# Mutations in an antibody Fv modelled against ribosomal protein bL17

Target, bacterial large ribosomal subunit protein bL17: MRHKKLSRRFSRTSSHRQAMMRNLAISLIEHEIIKTTVEKGKELRRFLEPLITKSKNDTLHSRRTVLSKLNSNSAVSKLFGDIGPRFSETNGGYLRVIKAGFREGDKADICYIELTNRPDPEQLDSSDSEVVAEESN

Starting Fv, with each chain numbered sequentially: VH: EVQLQESGPGLVKPSETLSLTCTVSGFSIRGYAMSWVRQPPGKGLEWLGVMFLDGDTIYNSVFKSRLTISKDNSKNQVSLKLSSVTAADTAVYYCARLWPSINGKPYWGQGTLVTVSS VL: DIVLTQSPDSLAVSLGERATINCRASESLDDDGDIELHWFQQKPGQPPKLLIYRTSNRASGIPDRFSGSGSRTDFTLTISSLQAEDVAVYYCHQYGNSYPTFGGGTKVEIK

The predicted pose of the binder on its target:
């Protein structure tokens, strides 16, 4: 009993943290700016910046490596097809954490984390203008 | 083409409220944080506050009790109100997008001089 | 609040000579390798213009004579060969670790 219960409890805690970080990364790739806690934003930066680096070299191996981390075909497709090329002449500094102060309702220091190269839209896409996602459950 | 244009009264009486509007073209303020910065004559730049994408704000603690930043996404406008002004509030006021893209410059308005005088 | 202290307050440099401007932060700006220290140029009657972002990266259209360096609390803007159009006030600026602040400025003039 006890090995499986202990392993599952330990694995669930680690698995929940990995799933949370993966979901934040997918959300950031989709929206290009999200709102979260400062601690999660910095952890997300450490998680996602290496994947952005890999996305600058579009090979089958790179795509498979990033897919194993993100577990999202749509996020991988956008990362390699769009985001990576934007940073082709940039080494590091792909994400910016912008501290937004303490929020009483959240009982945490809040930040926005964004790609440092986001398109300056010649058009204003009002239908896709949702650019800040709250932290998911 | 990106353009930020500050507008409002150039003269404000002491103890009244300074009120400015920044009208933005070339990008949607829905997608970006927007700042107000001021510069008293002959002095340096002072950051006043930022309006984030979702309407949250951070204000410079010196001004927090007197300062309100608001926005109207449908008009693509960001507004500044500074209450109980004194002569020390005389400055050129800028709106700005200070968080630039790597290939872009931060965008600044041309600034508008507001004089606080009896 | 992070205080940025610039030195010198003013600097007179002969055309073609090197100008060096320093900015010291009251606490480290190094946030896990992310350093949001920037340099702006401002000429009379104009809004500030970005020169250098994230310590050492030249903004688009900025000539090679402008370079930035530094780490943690100590940062430098260098103009390797001063031109007449470089006469301006230069500001360091930070954000990301706390709300944004500016240095006091350094006025650069032709000697």
């Amino acid at each position: 009993m006890r090995h499986k219960k202990l392993s599952r409890r330990f694995s669930r805690t680690s698995s929940h943290r990995q799933a949370m970080m993966r979901n934040l990364a997918i959300s950031l790739i989709e929206h290009e700016i999200i709102k979260t806690t400062v601690e999660k934003g910095k952890e997300l930066r450490r998680f996602l910046e290496p994947l952005i680096t890999k996305s600058k070299n579009d090979t089958l191996h790179s795509r498979r490596t990033v897919l194993s981390k993100l577990n999202s075909n749509s996020a991988v497709s956008k990362l390699f097809g769009d985001i990576g090329p934007r940073f082709s002449e940039t080494n590091g500094g792909y994400l910016r954490v912008i501290k937004a102060g303490f929020r009483e309702g959240d009982k945490a220091d809040i930040c926005y984390i964004e790609l440092t190269n986001r398109p300056d839209p010649e058009q204003l896409d009002s239908s896709d203008s949702e650019v800040v996602a709250e932290e998911s459950n | 083409e990106v353009q930020l244009q500050e507008s409002g009264p150039g003269l404000v009486k002491p103890s009244e409220t300074l009120s400015l509007t920044c009208t933005v073209s070339g990008f949607s303020i829905r997608g970006y944080a927007m700042s107000w910065v001021r510069q008293p004559p002959g002095k340096g730049l002072e950051w006043l506050g930022v309006m984030f994408l979702d309407g949250d704000t951070i204000y410079n603690s010196v001004f927090k009790s007197r300062l309100t930043i608001s926005k109207d996404n449908s008009k693509n406008q960001v507004s500044l109100k500074l209450s109980s002004v004194t002569a020390a509030d005389t400055a050129v006021y800028y709106c700005a997008r200070l968080w630039p893209s790597i290939n872009g410059k931060p965008y600044w308005g041309q600034g508008t001089l507001v004089t606080v005088s009896s | 609040d992070i205080v940025l202290t610039q030195s010198p307050d003013s600097l007179a440099v002969s055309l073609g000579e090197r100008a060096t401007i320093n900015c010291r932060a009251s606490e480290s700006l190094d946030d896990d390798g992310d350093i949001e220290l920037h340099w702006f140029q401002q000429k009379p009657g104009q809004p500030p213009k970005l020169l250098i972002y994230r310590t050492s990266n030249r903004a688009s259209g900025i000539p090679d004579r402008f370079s930035g360096s530094g780490s943690r609390t100590d940062f430098t803007l260098t103009i390797s060969s001063l031109q007449a159009e470089d006469v301006a006030v230069y500001y360091c600026h930070q954000y990301g670790n706390s709300y944004p602040t500016f240095g006091g400025g350094t006025k650069v003039e032709i000697k």

All structures and binding outcomes described here were predicted by computation rather than measured.

## Heavy G31R + I102K

This mutant gave a predicted gain and became the working design. In CDR-H1, heavy Arg31 kept the backbone hydrogen bond that glycine had made to target Arg118 and added one to the backbone of target His31. That extra reach may have offset its like charge beside Arg118. In CDR-H3, heavy Lys102 only grazed target Asp120, whereas isoleucine had rested against Phe87 and Thr116 and shared a backbone hydrogen bond with the latter. Neither mutation could be credited alone.

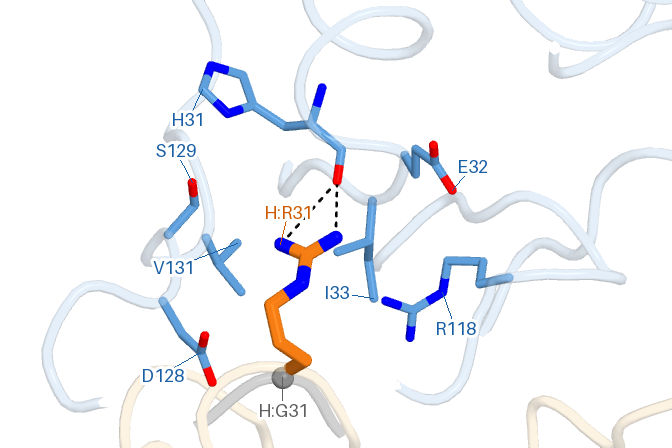
Heavy G31R near target His31 and Arg118, with the old side chain in gray, the new in orange and target residues in blue. Throughout, dashed lines are the polar contacts of just the one model drawn; the text follows the consensus of the predictions, so the two can differ.

## Heavy I58N + G104Q + P106A

Predicted affinity was higher, and all three mutations were carried forward. In CDR-H2, heavy Asn58 skimmed target Lys99, Ala100 and Gly101, where isoleucine had leaned on Ala100. Heavy positions 104 and 106 made no consistent target contact before or after. Heavy Arg30 gained a contact with target Ser129 and heavy Leu53 lost one with Val131, but the contacts did not explain the gain.

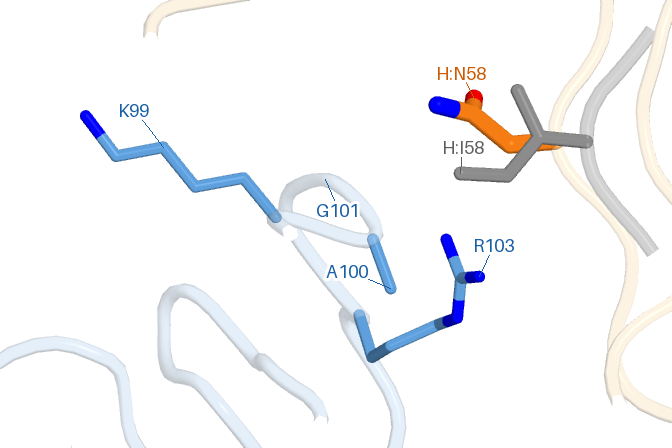
Heavy I58N beside target Lys99, Ala100 and Gly101.

## Heavy R31K + P100L

This mutant was expected to be a weaker binder than the working design and was dropped. Heavy Lys31 retained the backbone bond to target Arg118 but lost the contacts that arginine now made with Pro121 and Ser129. Heavy Leu100, like proline, bonded through its backbone to target Arg96. Positive charge alone may not replace arginine's broad guanidinium group, although removing proline could also have loosened CDR-H3.

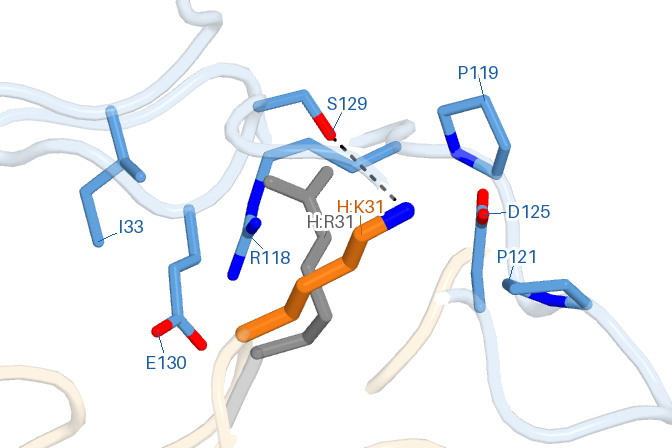
Heavy R31K with target Arg118, Pro121 and Ser129.

## Heavy W99D + S101Y

Predicted binding was essentially unchanged, so the working design stood. Heavy Trp99 had lain against target Arg96 and Ile98; aspartate instead formed a salt bridge with Arg96 while approaching the like-charged Glu114. Heavy Tyr101, like serine, met the target loop around Thr116 only lightly. The new ion pair may have compensated for the lost nonpolar contact.

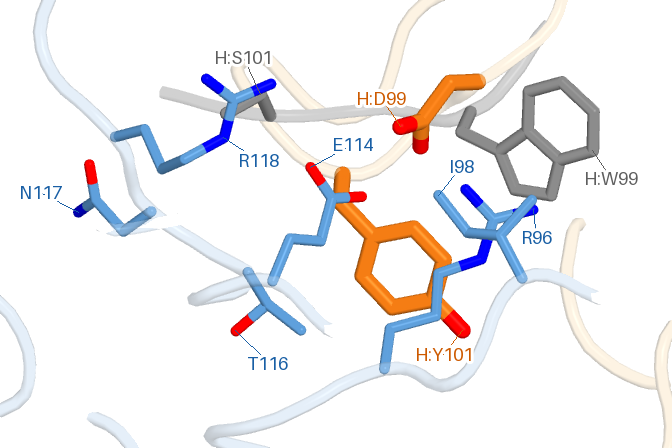
Heavy W99D + S101Y near target Arg96, Ile98, Glu114 and Thr116.

## Heavy D56L + N58E

The pair was computed to be unfavorable and was not kept. Heavy Asp56 had formed a salt bridge with target Lys35, whereas leucine merely brushed that residue and its neighbors. Heavy Glu58 settled against target Ala100 without finding a charged partner. Losing the salt bridge was a plausible cause, since leucine cannot balance a lysine's charge.

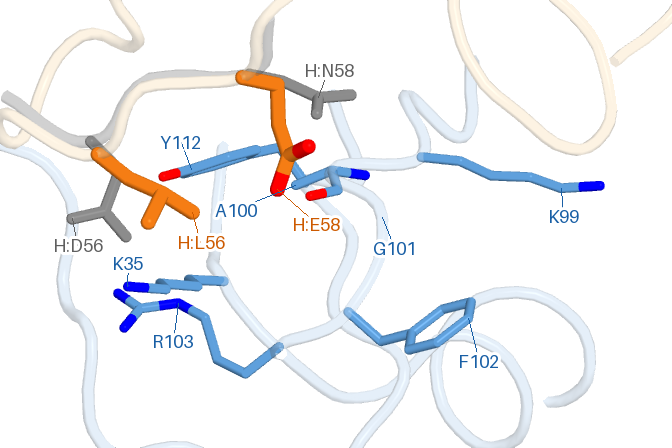
Heavy D56L + N58E facing target Lys35 and Ala100.

## Heavy R31Y + L53N

A predicted loss ruled out this mutant. Heavy Tyr31 preserved the contacts with target Arg118 and Pro121, but not Ser129. In CDR-H2, heavy Leu53 had covered target Ile33 and Tyr112, while asparagine kept only Ile33. A polar amide probably suited this hydrophobic patch less well, though either mutation could have been responsible.

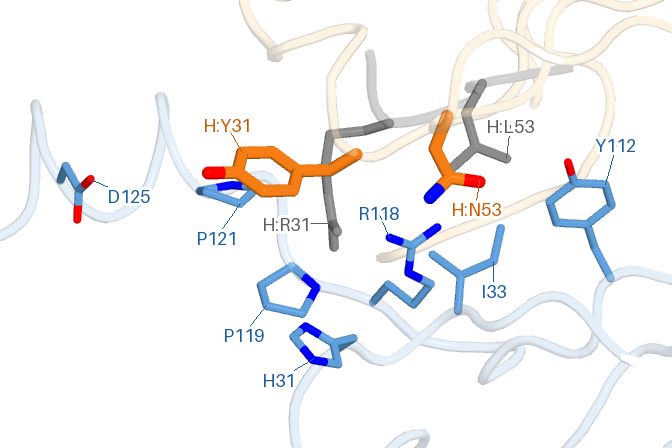
Heavy R31Y + L53N with target Ile33, Tyr112, Arg118 and Pro121.

## Heavy D56V + N58F + light D32N

This mutant was predicted to bind more weakly and was discarded. Heavy Val56 gave up the salt bridge to target Lys35, and light Asn32, in CDR-L1, gave up that to target Arg46. Heavy Phe58 lay more fully along target Lys99 to Gly101 than asparagine had. The added nonpolar contact apparently could not repay the removal of carboxylates from a basic surface.

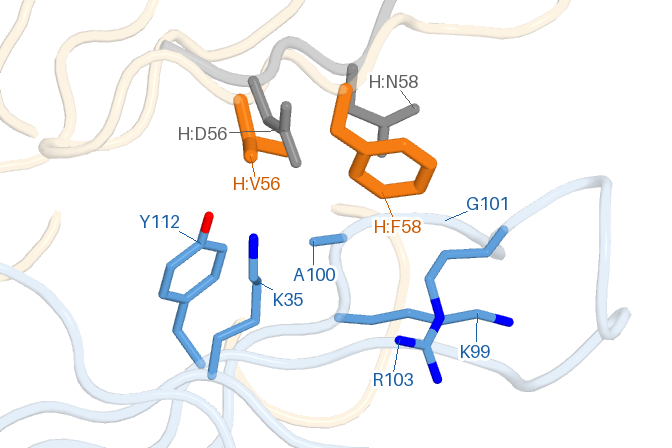
Heavy N58F + D56V near target Lys35, Lys99, Ala100 and Gly101.

## Heavy R30N + K102N

Predicted affinity stayed about level, and neither mutation was adopted. Heavy Asn30 replaced arginine's contact with target Ser129 with glancing contacts from Asp125 to Glu130. Heavy Asn102 rested against target Arg118 and Pro119, where lysine had been loosely near Thr116 and Asn117. Neither position appeared to need a positive charge.

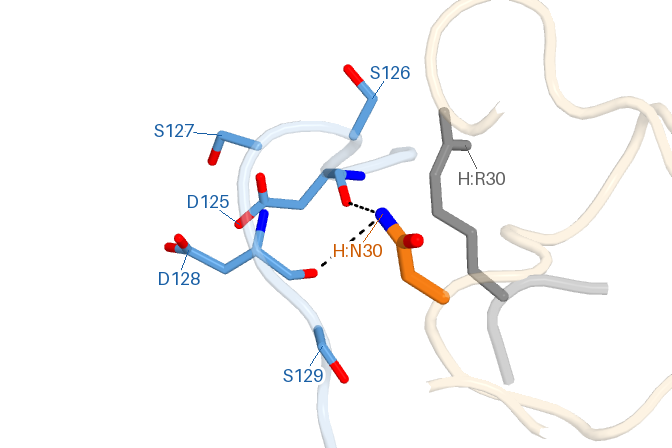
Heavy R30N alongside target Asp125 to Ser129.

## Heavy R31N + L53G

The result was a predicted loss, leaving the working design in place. Heavy Asn31 kept only the backbone bond to target Arg118. Heavy Gly53, lacking a side chain, abandoned target Ile33 and Tyr112 and just reached Glu130. Both mutations shortened side chains, and the reduced coverage probably accounted for the loss.

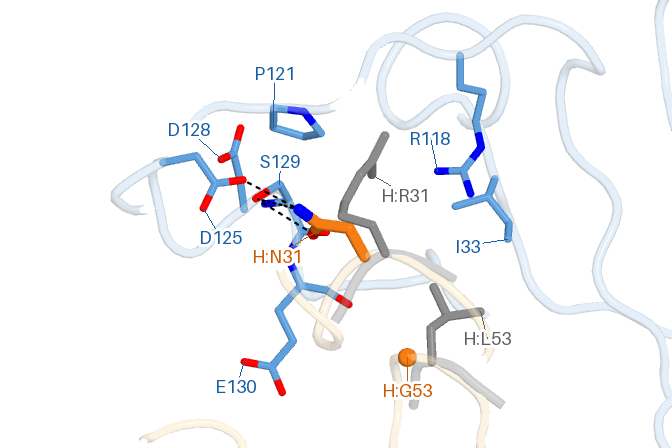
Heavy R31N + L53G near target Ile33, Arg118 and Glu130.

## Heavy L53P + N58S

This mutant was expected to bind about as well as the working design and was not retained. Heavy Pro53 held on to target Ile33 but lost Tyr112, while heavy Ser58 remained as loosely engaged as asparagine. Leucine was therefore replaceable, perhaps because proline still offered Ile33 a nonpolar surface. The earlier losses involving heavy position 53 may also have owed much to replacing heavy Arg31.

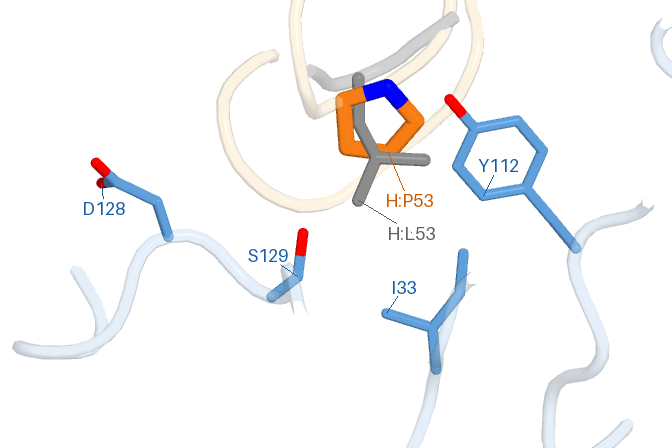
Heavy L53P beside target Ile33 and Tyr112.

## Heavy F52K + K102N

Predicted affinity was far lower, and the mutant was rejected. Heavy Phe52, in CDR-H2, had sat against target Ile98, Ala100 and Tyr112. Lysine kept Tyr112 and hydrogen-bonded to the Ala100 backbone, but left Ile98. Heavy Asn102 made only slight contacts. The salt bridges from heavy Asp56 to target Lys35 and light Asp32 to target Arg46 also disappeared, although light Asp32 gained one with Lys42. Because K102N had been tolerated in another pairing, the likelier cause was F52K, which put a positive charge on a hydrophobic patch bordered by basic residues.

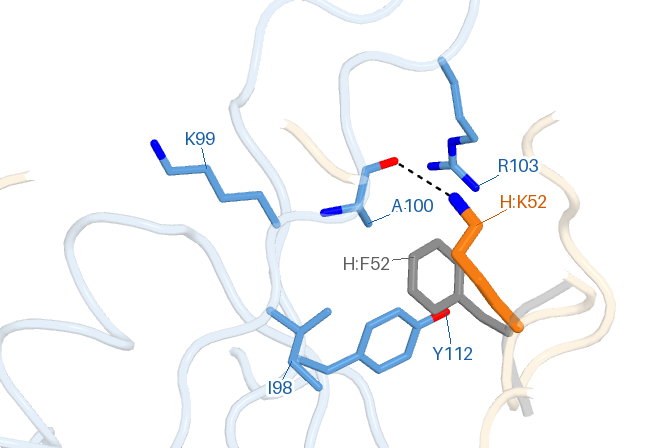
Heavy F52K against target Ile98, Ala100 and Tyr112.

## Heavy A33F + light P100G

This mutant was predicted to bind more tightly and became the working design. In CDR-H1, heavy Ala33 had made no lasting target contact, whereas phenylalanine reached Ile33, Ile98 and Tyr112, probably filling space over these strand residues. Light position 100, in CDR-L3, stayed off the target as either residue. However, light Ser98 gained a hydrogen bond to the target Gly101 backbone and light Glu36 met target Ile98, so a more flexible light-chain loop may also have contributed.

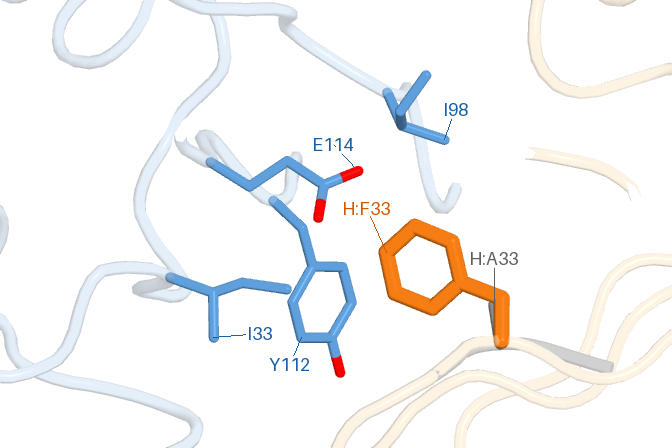
Heavy A33F with target Ile33, Ile98 and Tyr112.

## Heavy R97N + light D34W

The pair was computed to be roughly neutral and was not carried forward. In CDR-H3, heavy Asn97 lost arginine's salt bridge to target Asp120. In CDR-L1, light Trp34 lost aspartate's salt bridge to target Arg45 but still lay against it, and extended to Gly93, Leu95, Arg96 and Thr116. The broad indole ring may have made up for the missing ion pairs.

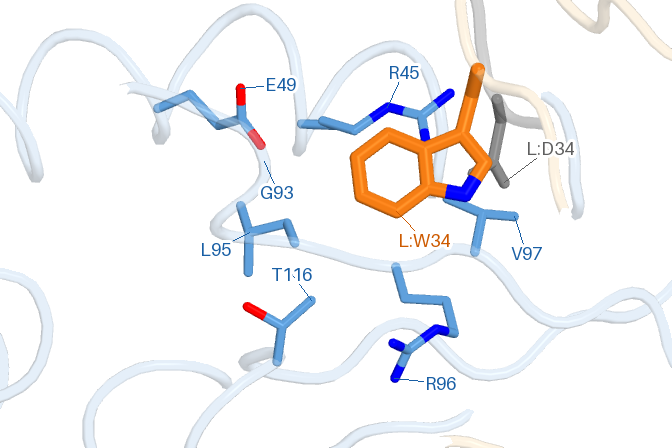
Light D34W among target Arg45, Gly93, Leu95, Arg96 and Thr116.

## Heavy W99F + light S98G

Predicted affinity hardly moved, and the working design was kept. Heavy Phe99 maintained tryptophan's contact with target Ile98 and met Arg96 through a backbone hydrogen bond. Light Gly98 lost serine's close contact with target Lys99 and its bond to Gly101, while light Glu36 gained a salt bridge with target Arg96. These exchanges seemed to balance.

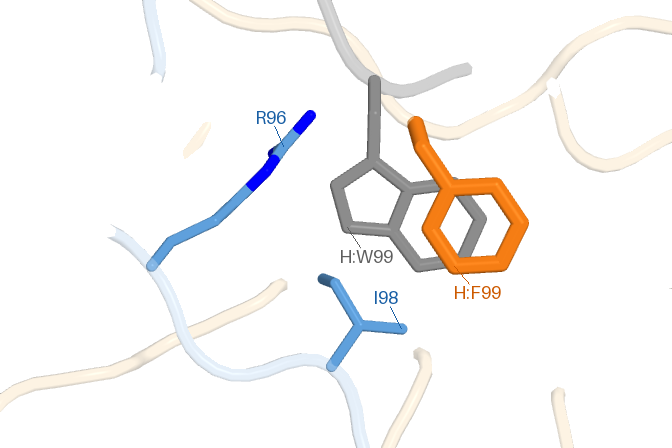
Heavy W99F beside target Arg96 and Ile98.

## The final design and what the predictions favored

The best design combined heavy G31R + A33F + I58N + I102K + G104Q + P106A with light P100G. It was expected to be a much stronger binder than the starting Fv, and its interface was modelled with confidence.

Final Fv: VH: EVQLQESGPGLVKPSETLSLTCTVSGFSIRRYFMSWVRQPPGKGLEWLGVMFLDGDTNYNSVFKSRLTISKDNSKNQVSLKLSSVTAADTAVYYCARLWPSKNQKAYWGQGTLVTVSS VL: DIVLTQSPDSLAVSLGERATINCRASESLDDDGDIELHWFQQKPGQPPKLLIYRTSNRASGIPDRFSGSGSRTDFTLTISSLQAEDVAVYYCHQYGNSYGTFGGGTKVEIK

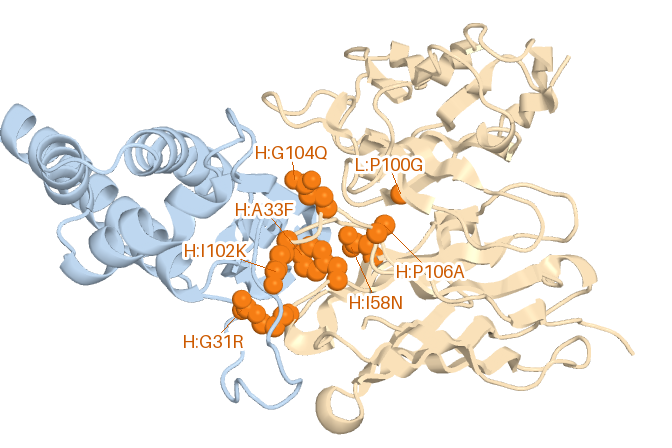
The final complex, with the target in pale blue, the binder in pale orange and side chains that differ from the start as orange spheres.

The predictions favored nonpolar coverage of the target's strand residues Ile33, Ile98, Ala100 and Tyr112, supplied by aromatic rings at heavy 33 and 52 and a nonpolar side chain at heavy 53. Around this patch they favored carboxylates facing basic residues: heavy Asp54 and Asp56 at target Lys35, and light Asp31 and Asp32 at target Lys42 and Arg46. Arginine was the preferred residue at heavy 31, beside target His31 and Arg118, although its replacements were never tested alone.

Heavy positions 30, 58, 99, 101 and 102 appeared more permissive, as did the salt bridges from heavy Arg97 and light Asp34, which were lost together without predicted cost when tryptophan added contact. The changes to avoid, as inferred from combined mutations, were shortening heavy Arg31 and Leu53 together, replacing heavy Asp56 with a hydrophobic residue and, above all, putting a positive charge in place of heavy Phe52.